Mutating a minibinder against a DUF3368 domain-containing protein

The target, a DUF3368 domain-containing protein from Cytophagales (possibly just one domain of it): MISATPDNLVISDTSCLVLLTNIDELDLLRRCYDRILITPEVATEYGIPLPEWIEIRSPSDRNMQQVLLETLDLGEATALSLAWELRHYTVIIDDLKARKAGIRMGLRVTGTIGVIVRAKQKGILTQATPILAKVQQTNFRVSDNVIAEAIREAGE

The starting design, a minibinder of 72 residues: MSEEEEEEEEEFEEEFYELLSLSESRFENYLDEEGLGDDSDIDSEEYQELYREFIAELMEDFEKEYDEKFGQ

The predicted pose of the binder on its target:
Amino acid sequence: MISATPDNLVISDTSCLVLLTNIDELDLLRRCYDRILITPEVATEYGIPLPEWIEIRSPSDRNMQQVLLETLDLGEATALSLAWELRHYTVIIDDLKARKAGIRMGLRVTGTIGVIVRAKQKGILTQATPILAKVQQTNFRVSDNVIAEAIREAGE
Amino acid sequence: MSEEEEEEEEEFEEEFYELLSLSESRFENYLDEEGLGDDSDIDSEEYQELYREFIAELMEDFEKEYDEKFGQ
């Protein structure tokens, strides 16, 4: 049996893909992670042709998905269901309700801002601050305090 | 409750959950400061448990702060 050393894998929600696309930083995901998974439902919501390096995978357990659909959008429910099956790995969720659900499920939840900070901490980005400034120029909702904390956490 | 008060509560909660997007980065920095290093493959279950405890403490602090600000 091969060692249980996990690959550097992430499950992404639609919002991260859209934001990174809008600021022309989608390639950041492939630089930060070895594997990037999304569900077919997230791919449909994204609605733009995917780079070949994004893998599409369906969760196999529909019971979890059905419970989550009581309060969450389809893309979010499927992304969290897949994350549950792969719970040693991180899921990227930016929506408040979906993030709360993921935390209550005991999942490792990050957001698009967290991905940017991680990229700096791993030496993939020289500086997080210019990327965060691009985020602030979009309609992506994030408070100035969160941006300030992200810069501090990035050591800048 | 007025629209202003409702917005204030929502913004406070949203900011907390936005800050939680940094939790992995904060946890990694915390581990480095504690001298725990990175034993990434052998301790994956222990890593997850420590991370959950880290998150639980953040949630406790938030709940106290929330109750102080908006509780009765």
């Amino acid at each position: 049996m091969i060692s249980a050393t996990p690959d550097n894998l992430v499950i992404s929600d639609t919002s991260c893909l859209v934001l990174l696309t809008n600021i022309d930083e989608l390639d950041l995901l492939r630089r930060c992670y070895d594997r990037i998974l999304i569900t077919p439902e997230v791919a449909t919501e994204y609605g733009i042709p995917l780079p070949e390096w994004i893998e599409i995978r369906s969760p196999s357990d529909r019971n979890m998905q059905q419970v989550l659909l009581e309060t969450l959008d389809l893309g979010e429910a499927t992304a969290l269901s897949l994350a549950w099956e792969l719970r040693h790995y991180t899921v990227i969720i930016d929506d408040l309700k979906a993030r709360k659900a993921g935390i209550r499920m005991g999942l490792r939840v990050t957001g698009t801002i967290g991905v940017i900070v991680r990229a700096k901490q791993k030496g993939i980005l020289t500086q997080a601050t210019p990327i965060l400034a691009k985020v602030q120029q979009t309609n992506f909702r994030v408070s100035d305090n969160v941006i300030a904390e992200a810069i501090r956490e990035a050591g800048e | 409750m007025s629209e202003e008060e409702e917005e204030e509560e929502e913004e406070f909660e949203e900011e907390f959950y936005e800050l939680l997007s940094l939790s992995e980065s904060r946890f990694e920095n915390y581990l480095d400061e504690e001298g725990l290093g990175d034993d990434s493959d052998i301790d994956s279950e222990e890593y997850q448990e420590l991370y959950r405890e880290f998150i639980a403490e953040l949630m406790e602090d938030f709940e106290k702060e929330y109750d102080e600000k908006f509780g009765q």

The site mixes hydrophobic side chains, charges and exposed backbone. Along the binder's first helix, E14, L19, L20 and L22 rest against target L96, V146, I103 and A150, respectively, and the backbone of binder S21 hydrogen-bonds to target T110. Binder E13 pairs with target K100, while binder R26 pairs with an acidic patch formed by target E149 and E153. The second helix brings binder Q48 and Y51 to target H88 and R108.

All structures and outcomes here are computed predictions rather than experimental measurements. Each trial mutates the parent, meaning the best design so far, and is compared with it.

Trial 1 makes E14→W, which is predicted to be neutral. In the binder's first helix, E14 lies against target L96 and forms a salt bridge with target R141. Tryptophan gives up the charge pair but spreads across target L96, R141, V142 and S143, while binder E18 trades a hydrogen bond to the target backbone for a salt bridge with target R99. The gains and losses may simply cancel. The parent keeps E14.

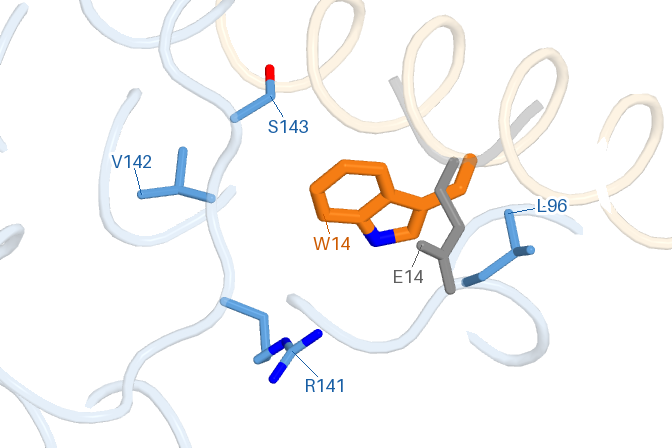
E14→W, with the old side chain in gray, the new one in orange, and target L96, R141, V142 and S143 in blue. The close-ups each come from a single predicted structure, whose polar contacts are dashed; the description keeps to bonds found in a majority of the models.

Trial 2, Q48→W, ranks about level with the parent. On the second helix, glutamine's hydrogen bond to the backbone of target H88 gives way to an aromatic ring lying against target H88 and R108. Binder Y47 gains a hydrogen bond to target R108, but binder E14, E18 and N29 lose contacts. The extra bulk brings no apparent net benefit, and Q48 stays.

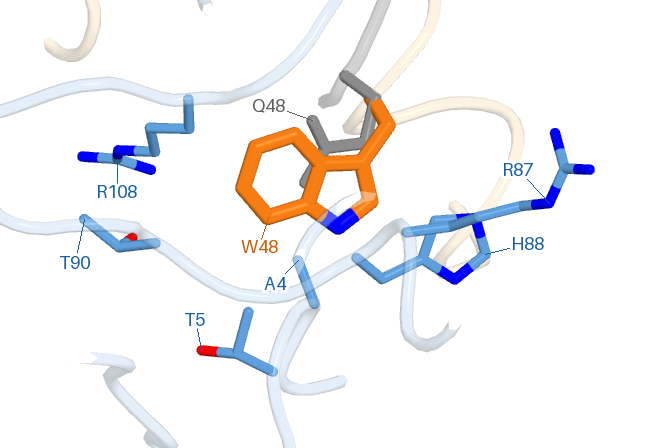
Q48→W beside target R87, H88, T90 and R108.

Trial 3 introduces N29→R and gives a better predicted binder. In the first helix, binder N29 hydrogen-bonds to target E153, and arginine turns that link into a salt bridge. No other contact changes, so the likely explanation is that a long, positive side chain suits this acidic patch better than a short, neutral one. This design becomes the parent.

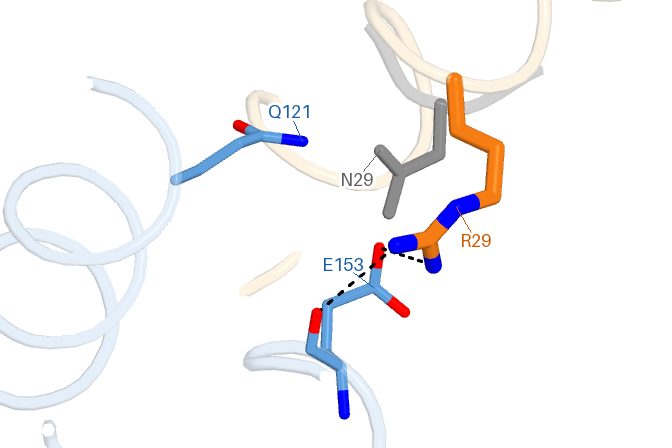
N29→R with target Q121 and E153.

Trial 4 combines E13→S + S21→A + R26→T, for a large predicted loss. In the parent, these first-helix residues all engage the target: E13 pairs with target K100, S21 sits against target T110 and G111, and R26 pairs with target E149 and E153. The mutant cannot be placed reliably on the target, so its contacts are unknown. Removing charges that hold separate parts of the helix is a plausible cause, but no single mutation can be blamed. None is kept.

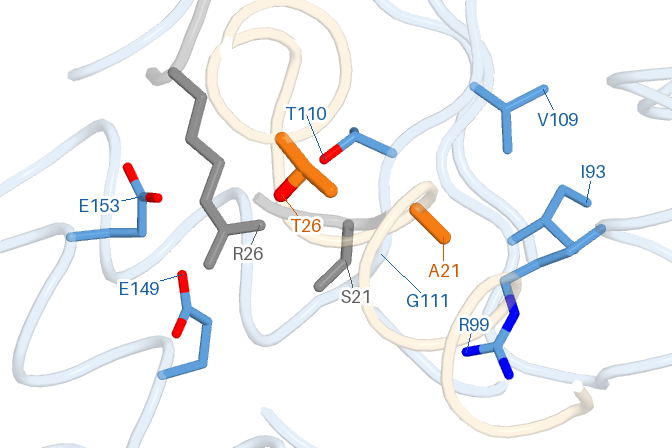
S21→A and R26→T among target R99, T110, G111, E149 and E153.

Trial 5, S25→V, is predicted to be beneficial. Binder S25, in the first helix, hydrogen-bonds to target Q121 and touches target E153. Valine loses the hydrogen bond but nestles against target V117, R118 and E153. It probably suits this spot because the carbon stems of arginine and glutamate can extend the nonpolar surface offered by target V117. Nearby, binder S23 gains a hydrogen bond to the backbone of target V109, although binder E24 loses its salt bridge with target R108. V25 joins R29 in the parent.

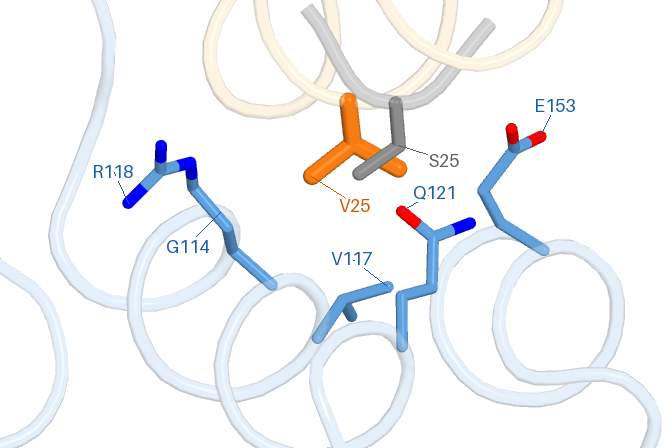
S25→V near target V117, R118, Q121 and E153.

Trial 6 makes S21→G and leaves the ranking essentially unchanged. Binder S21 hydrogen-bonds to target T110 and G111 through its backbone, so glycine preserves those bonds while giving up the packing against G111. A few contacts shift elsewhere, with binder L22 moving from target V117 to I113. The serine side chain therefore seems dispensable, though the parent retains it.

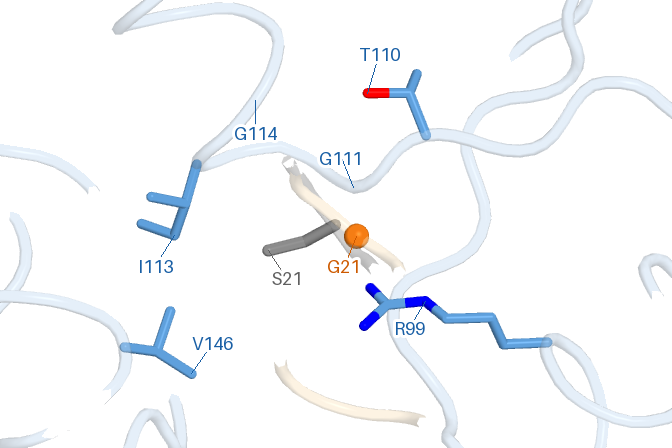
S21→G next to target T110, G111, I113 and G114.

Trial 7, S21→R, ranks far lower. The backbone bonds to target T110 and G111 persist, and arginine adds a salt bridge with target D94 and hydrogen bonds to the backbone of target D94 and R141. Meanwhile, binder E18 loses its hydrogen bonds to target R99 and S143. Since glycine is tolerated, a reasonable inference is that this close approach has little room for a long, charged side chain, whatever new contacts it makes. The parent keeps S21.

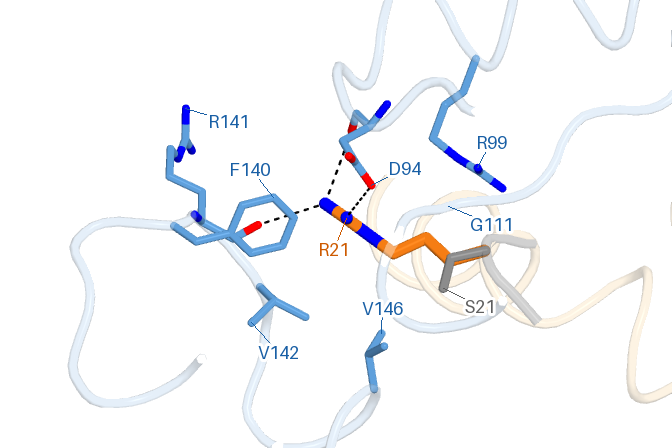
S21→R among target D94, R99, G111 and R141.

Trial 8 tests R26→K, and the prediction is neutral. Lysine maintains the salt bridges to target E149 and E153, while its stem leans on E149 rather than E153. This first-helix position appears to be served equally well by either positive side chain. R26 remains.

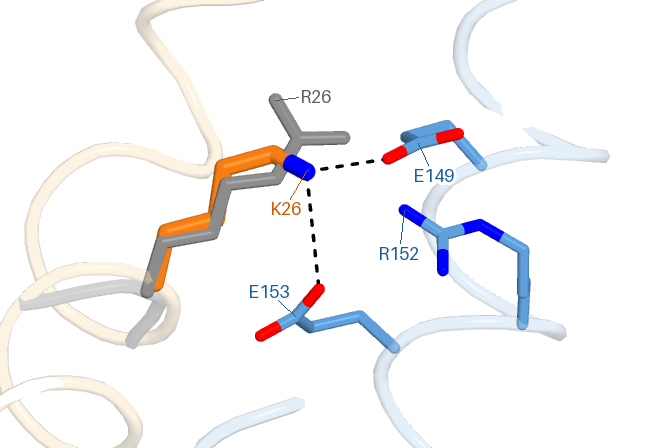
R26→K facing target E149, R152 and E153.

Trial 9, D38→S, produces neither a predicted gain nor a loss. Binder D38 sits in a loop and pairs with target K122, whereas serine makes no lasting contact with the target. A salt bridge from a loop may be worth little if the loop is mobile and water competes for the charges. The parent is unchanged.

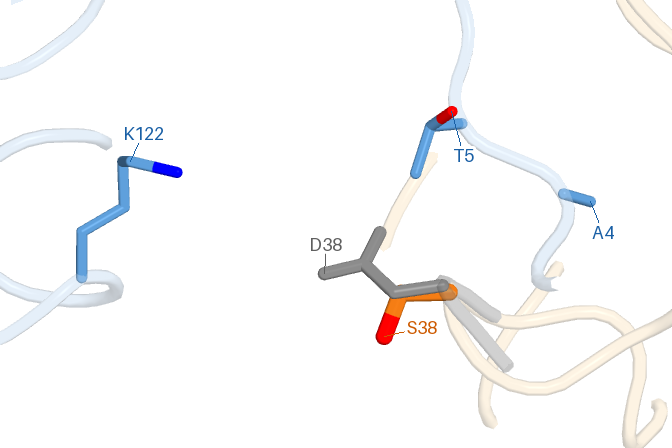
D38→S with target A4, T5 and K122.

Trial 10 makes Y51→L, which is predicted to be strongly deleterious. From the second helix, binder Y51 lays its ring against target R108 and hydrogen-bonds to the backbone of target V109. Leucine is shorter, has no hydroxyl and only grazes R108. The first helix is affected too: binder S23 loses its bond to target V109, and binder E18 loses contacts with target R99 and S143. Tyrosine may thus help seat both helices, and it stays.

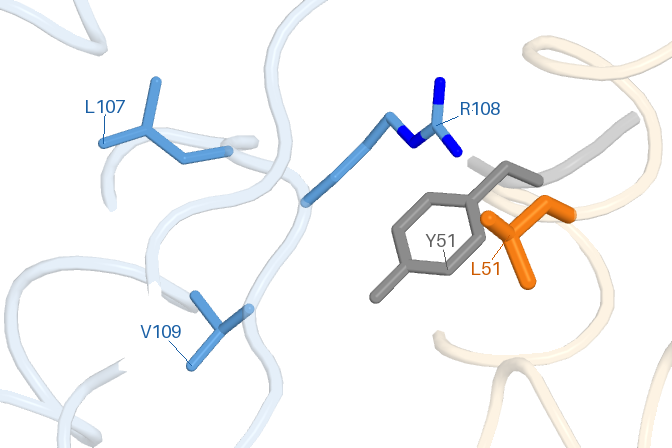
Y51→L beside target L107, R108 and V109.

Trial 11, L20→I + R29→H + Q48→R, yields a much poorer predicted binder. Binder I20 still reaches target I103 and also meets target R99, but binder H29 loses the salt bridge to target E153. Binder R48 gives up glutamine's hydrogen bonds to target R87 and R108 and brings a positive charge close to that of R87. The lost attraction and new repulsion are both plausible causes, though their shares cannot be separated. The set is discarded.

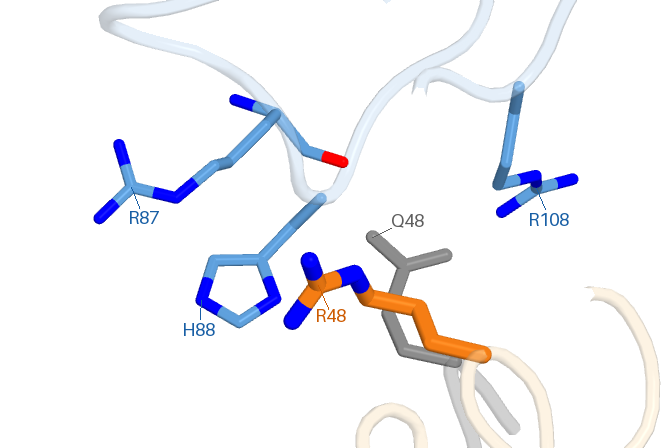
Q48→R near target R87, H88 and R108.

Trial 12 combines E14→D + S21→G + Y47→K and ranks about the same as the parent. Binder D14 still touches target L96, and binder G21 again keeps the backbone bonds. On the second helix, Y47 had rested on target P6 and R108, whereas lysine puts a like charge beside R108. Binder E28 switches its salt bridge from target R118 to R108, which may soften the repulsion. None of these mutations is carried forward.

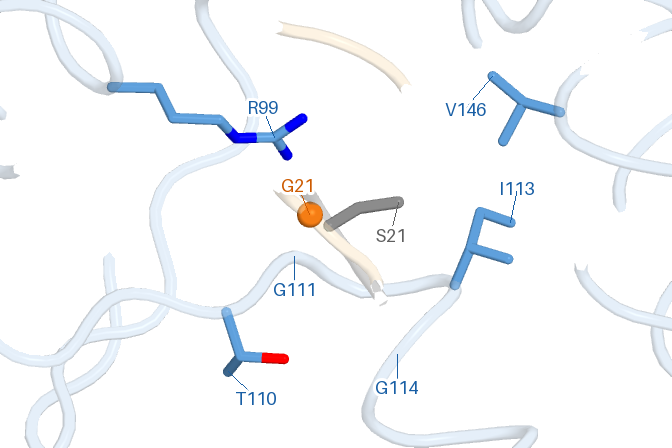
S21→G with target R99, T110, G111 and G114.

Trial 13, Y47→V, is predicted to be neutral. Valine loses the ring's contact with target P6 and scarcely reaches target R108, and binder Q48 loses its hydrogen bond to that arginine. Binder Y47 and Y51 both touch target R108, yet Y47 seems much easier to replace, perhaps because it has no bond to the target backbone to lose. The parent stays as it is.

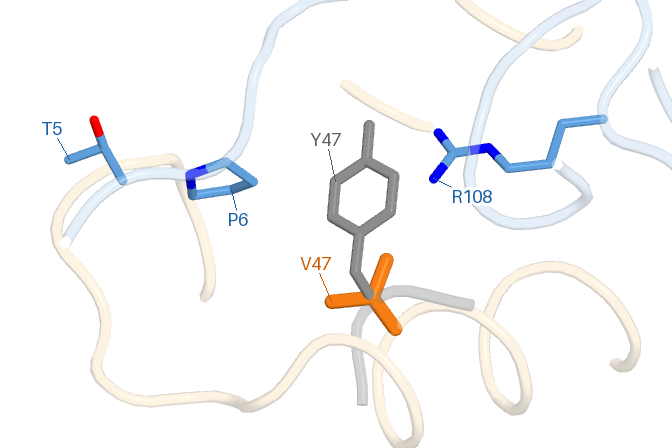
Y47→V beside target T5, P6 and R108.

Trial 14 makes E13→R + S23→Q + Y47→F, and the design ranks far lower. In the parent, binder E13 pairs with target K100, binder S23 bonds to the backbone of target V109, and binder Y47 lies on target P6 and R108. The mutant's position is too uncertain for its contacts to be read. Because position 47 tolerates valine, suspicion falls more on the charge reversal facing target K100 or the longer side chain at binder position 23, but neither is tested alone. The mutations are dropped.

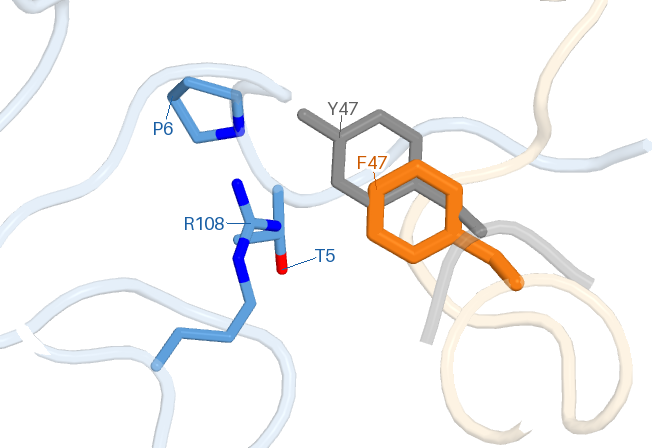
Y47→F with target T5, P6 and R108.

Trial 15, L19→Q + S23→N + S44→Q, brings a predicted gain. In the first helix, Q19 keeps leucine's contact with target E149 but not with target V146, and N23 preserves the bond to the backbone of target V109. In the second helix, S44 only brushes target H88, while the longer glutamine rests against it and hydrogen-bonds to target D7, H88 and R108. Binder S21 also gains bonds to the backbone of target I113 and G114, although binder E15 loses its bond to target N145. The network around binder Q44 is an attractive explanation, but the credit belongs to the set. All three mutations enter the parent.

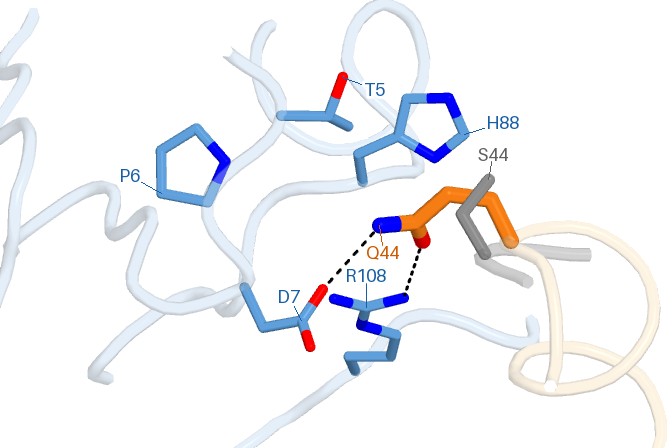
S44→Q among target D7, H88 and R108.

Trial 16 introduces L22→R + V25→M + E28→F and is predicted to be strongly deleterious. In the parent's first helix, L22 sits among target I113, V117, E149 and A150, with binder V25 alongside, and binder E28 pairs with target R118. No dependable arrangement of the mutant complex emerges. Putting a charge into a largely nonpolar patch, enlarging its neighbor and removing a salt bridge could each contribute. The parent is retained.

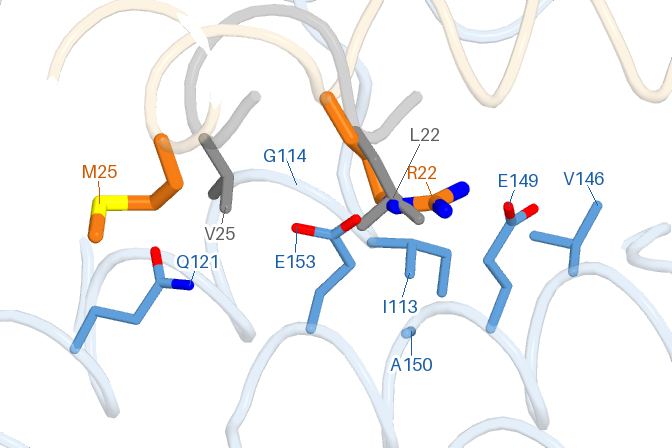
L22→R and V25→M near target I113, Q121, E149, A150 and E153.

The best design overall comes from trial 15. It carries L19→Q + S23→N + S25→V + N29→R + S44→Q, ranks far higher than the starting design, and has a confidently predicted interface.

Its sequence is: MSEEEEEEEEEFEEEFYEQLSLNEVRFERYLDEEGLGDDSDIDQEEYQELYREFIAELMEDFEKEYDEKFGQ

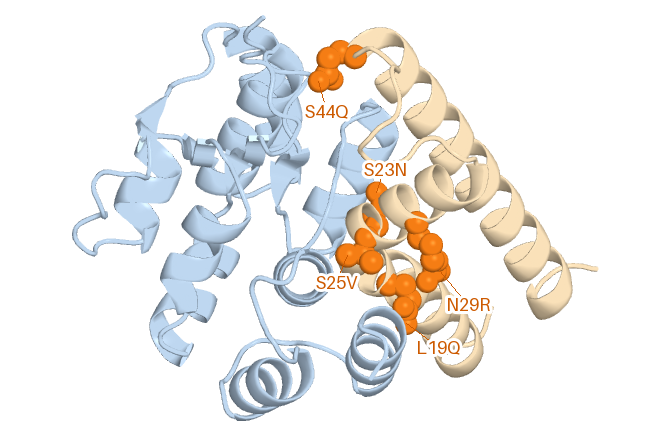
The final complex, with the target in pale blue, the binder in pale orange, and side chains that differ from the start as orange spheres.

The predictions favor a binder whose first helix lies close to target T110 and G111, with a small residue, serine or glycine, at binder position 21. Around it, nonpolar binder residues L20, L22 and V25 cover target I103, I113 and V117, with valine at 25 supported by a mutation of its own. Complementary charges flank this core: arginine or lysine at binder position 26 and arginine at 29 face the acidic patch of target E149 and E153. The best design also keeps binder E13 and E28 opposite target K100 and R118, though their individual value is untested.

Along target L107 to V109, the predictions favor tyrosine at binder position 51, which offers both a ring and a hydrogen bond to the backbone. Serine or asparagine at binder position 23 bonds to the same stretch, and glutamine at 44, favored as part of a set, reaches target D7, H88 and R108. Binder positions 14, 38 and 47 look permissive, and 48 accepts tryptophan. The clearest things to avoid in the binder are arginine at 21 and leucine at 51. With less certainty, because the mutations come in groups, the predictions also disfavor a charge at binder position 22, positive residues facing target K100 or R87, and the removal of the positive charges facing target E149 and E153.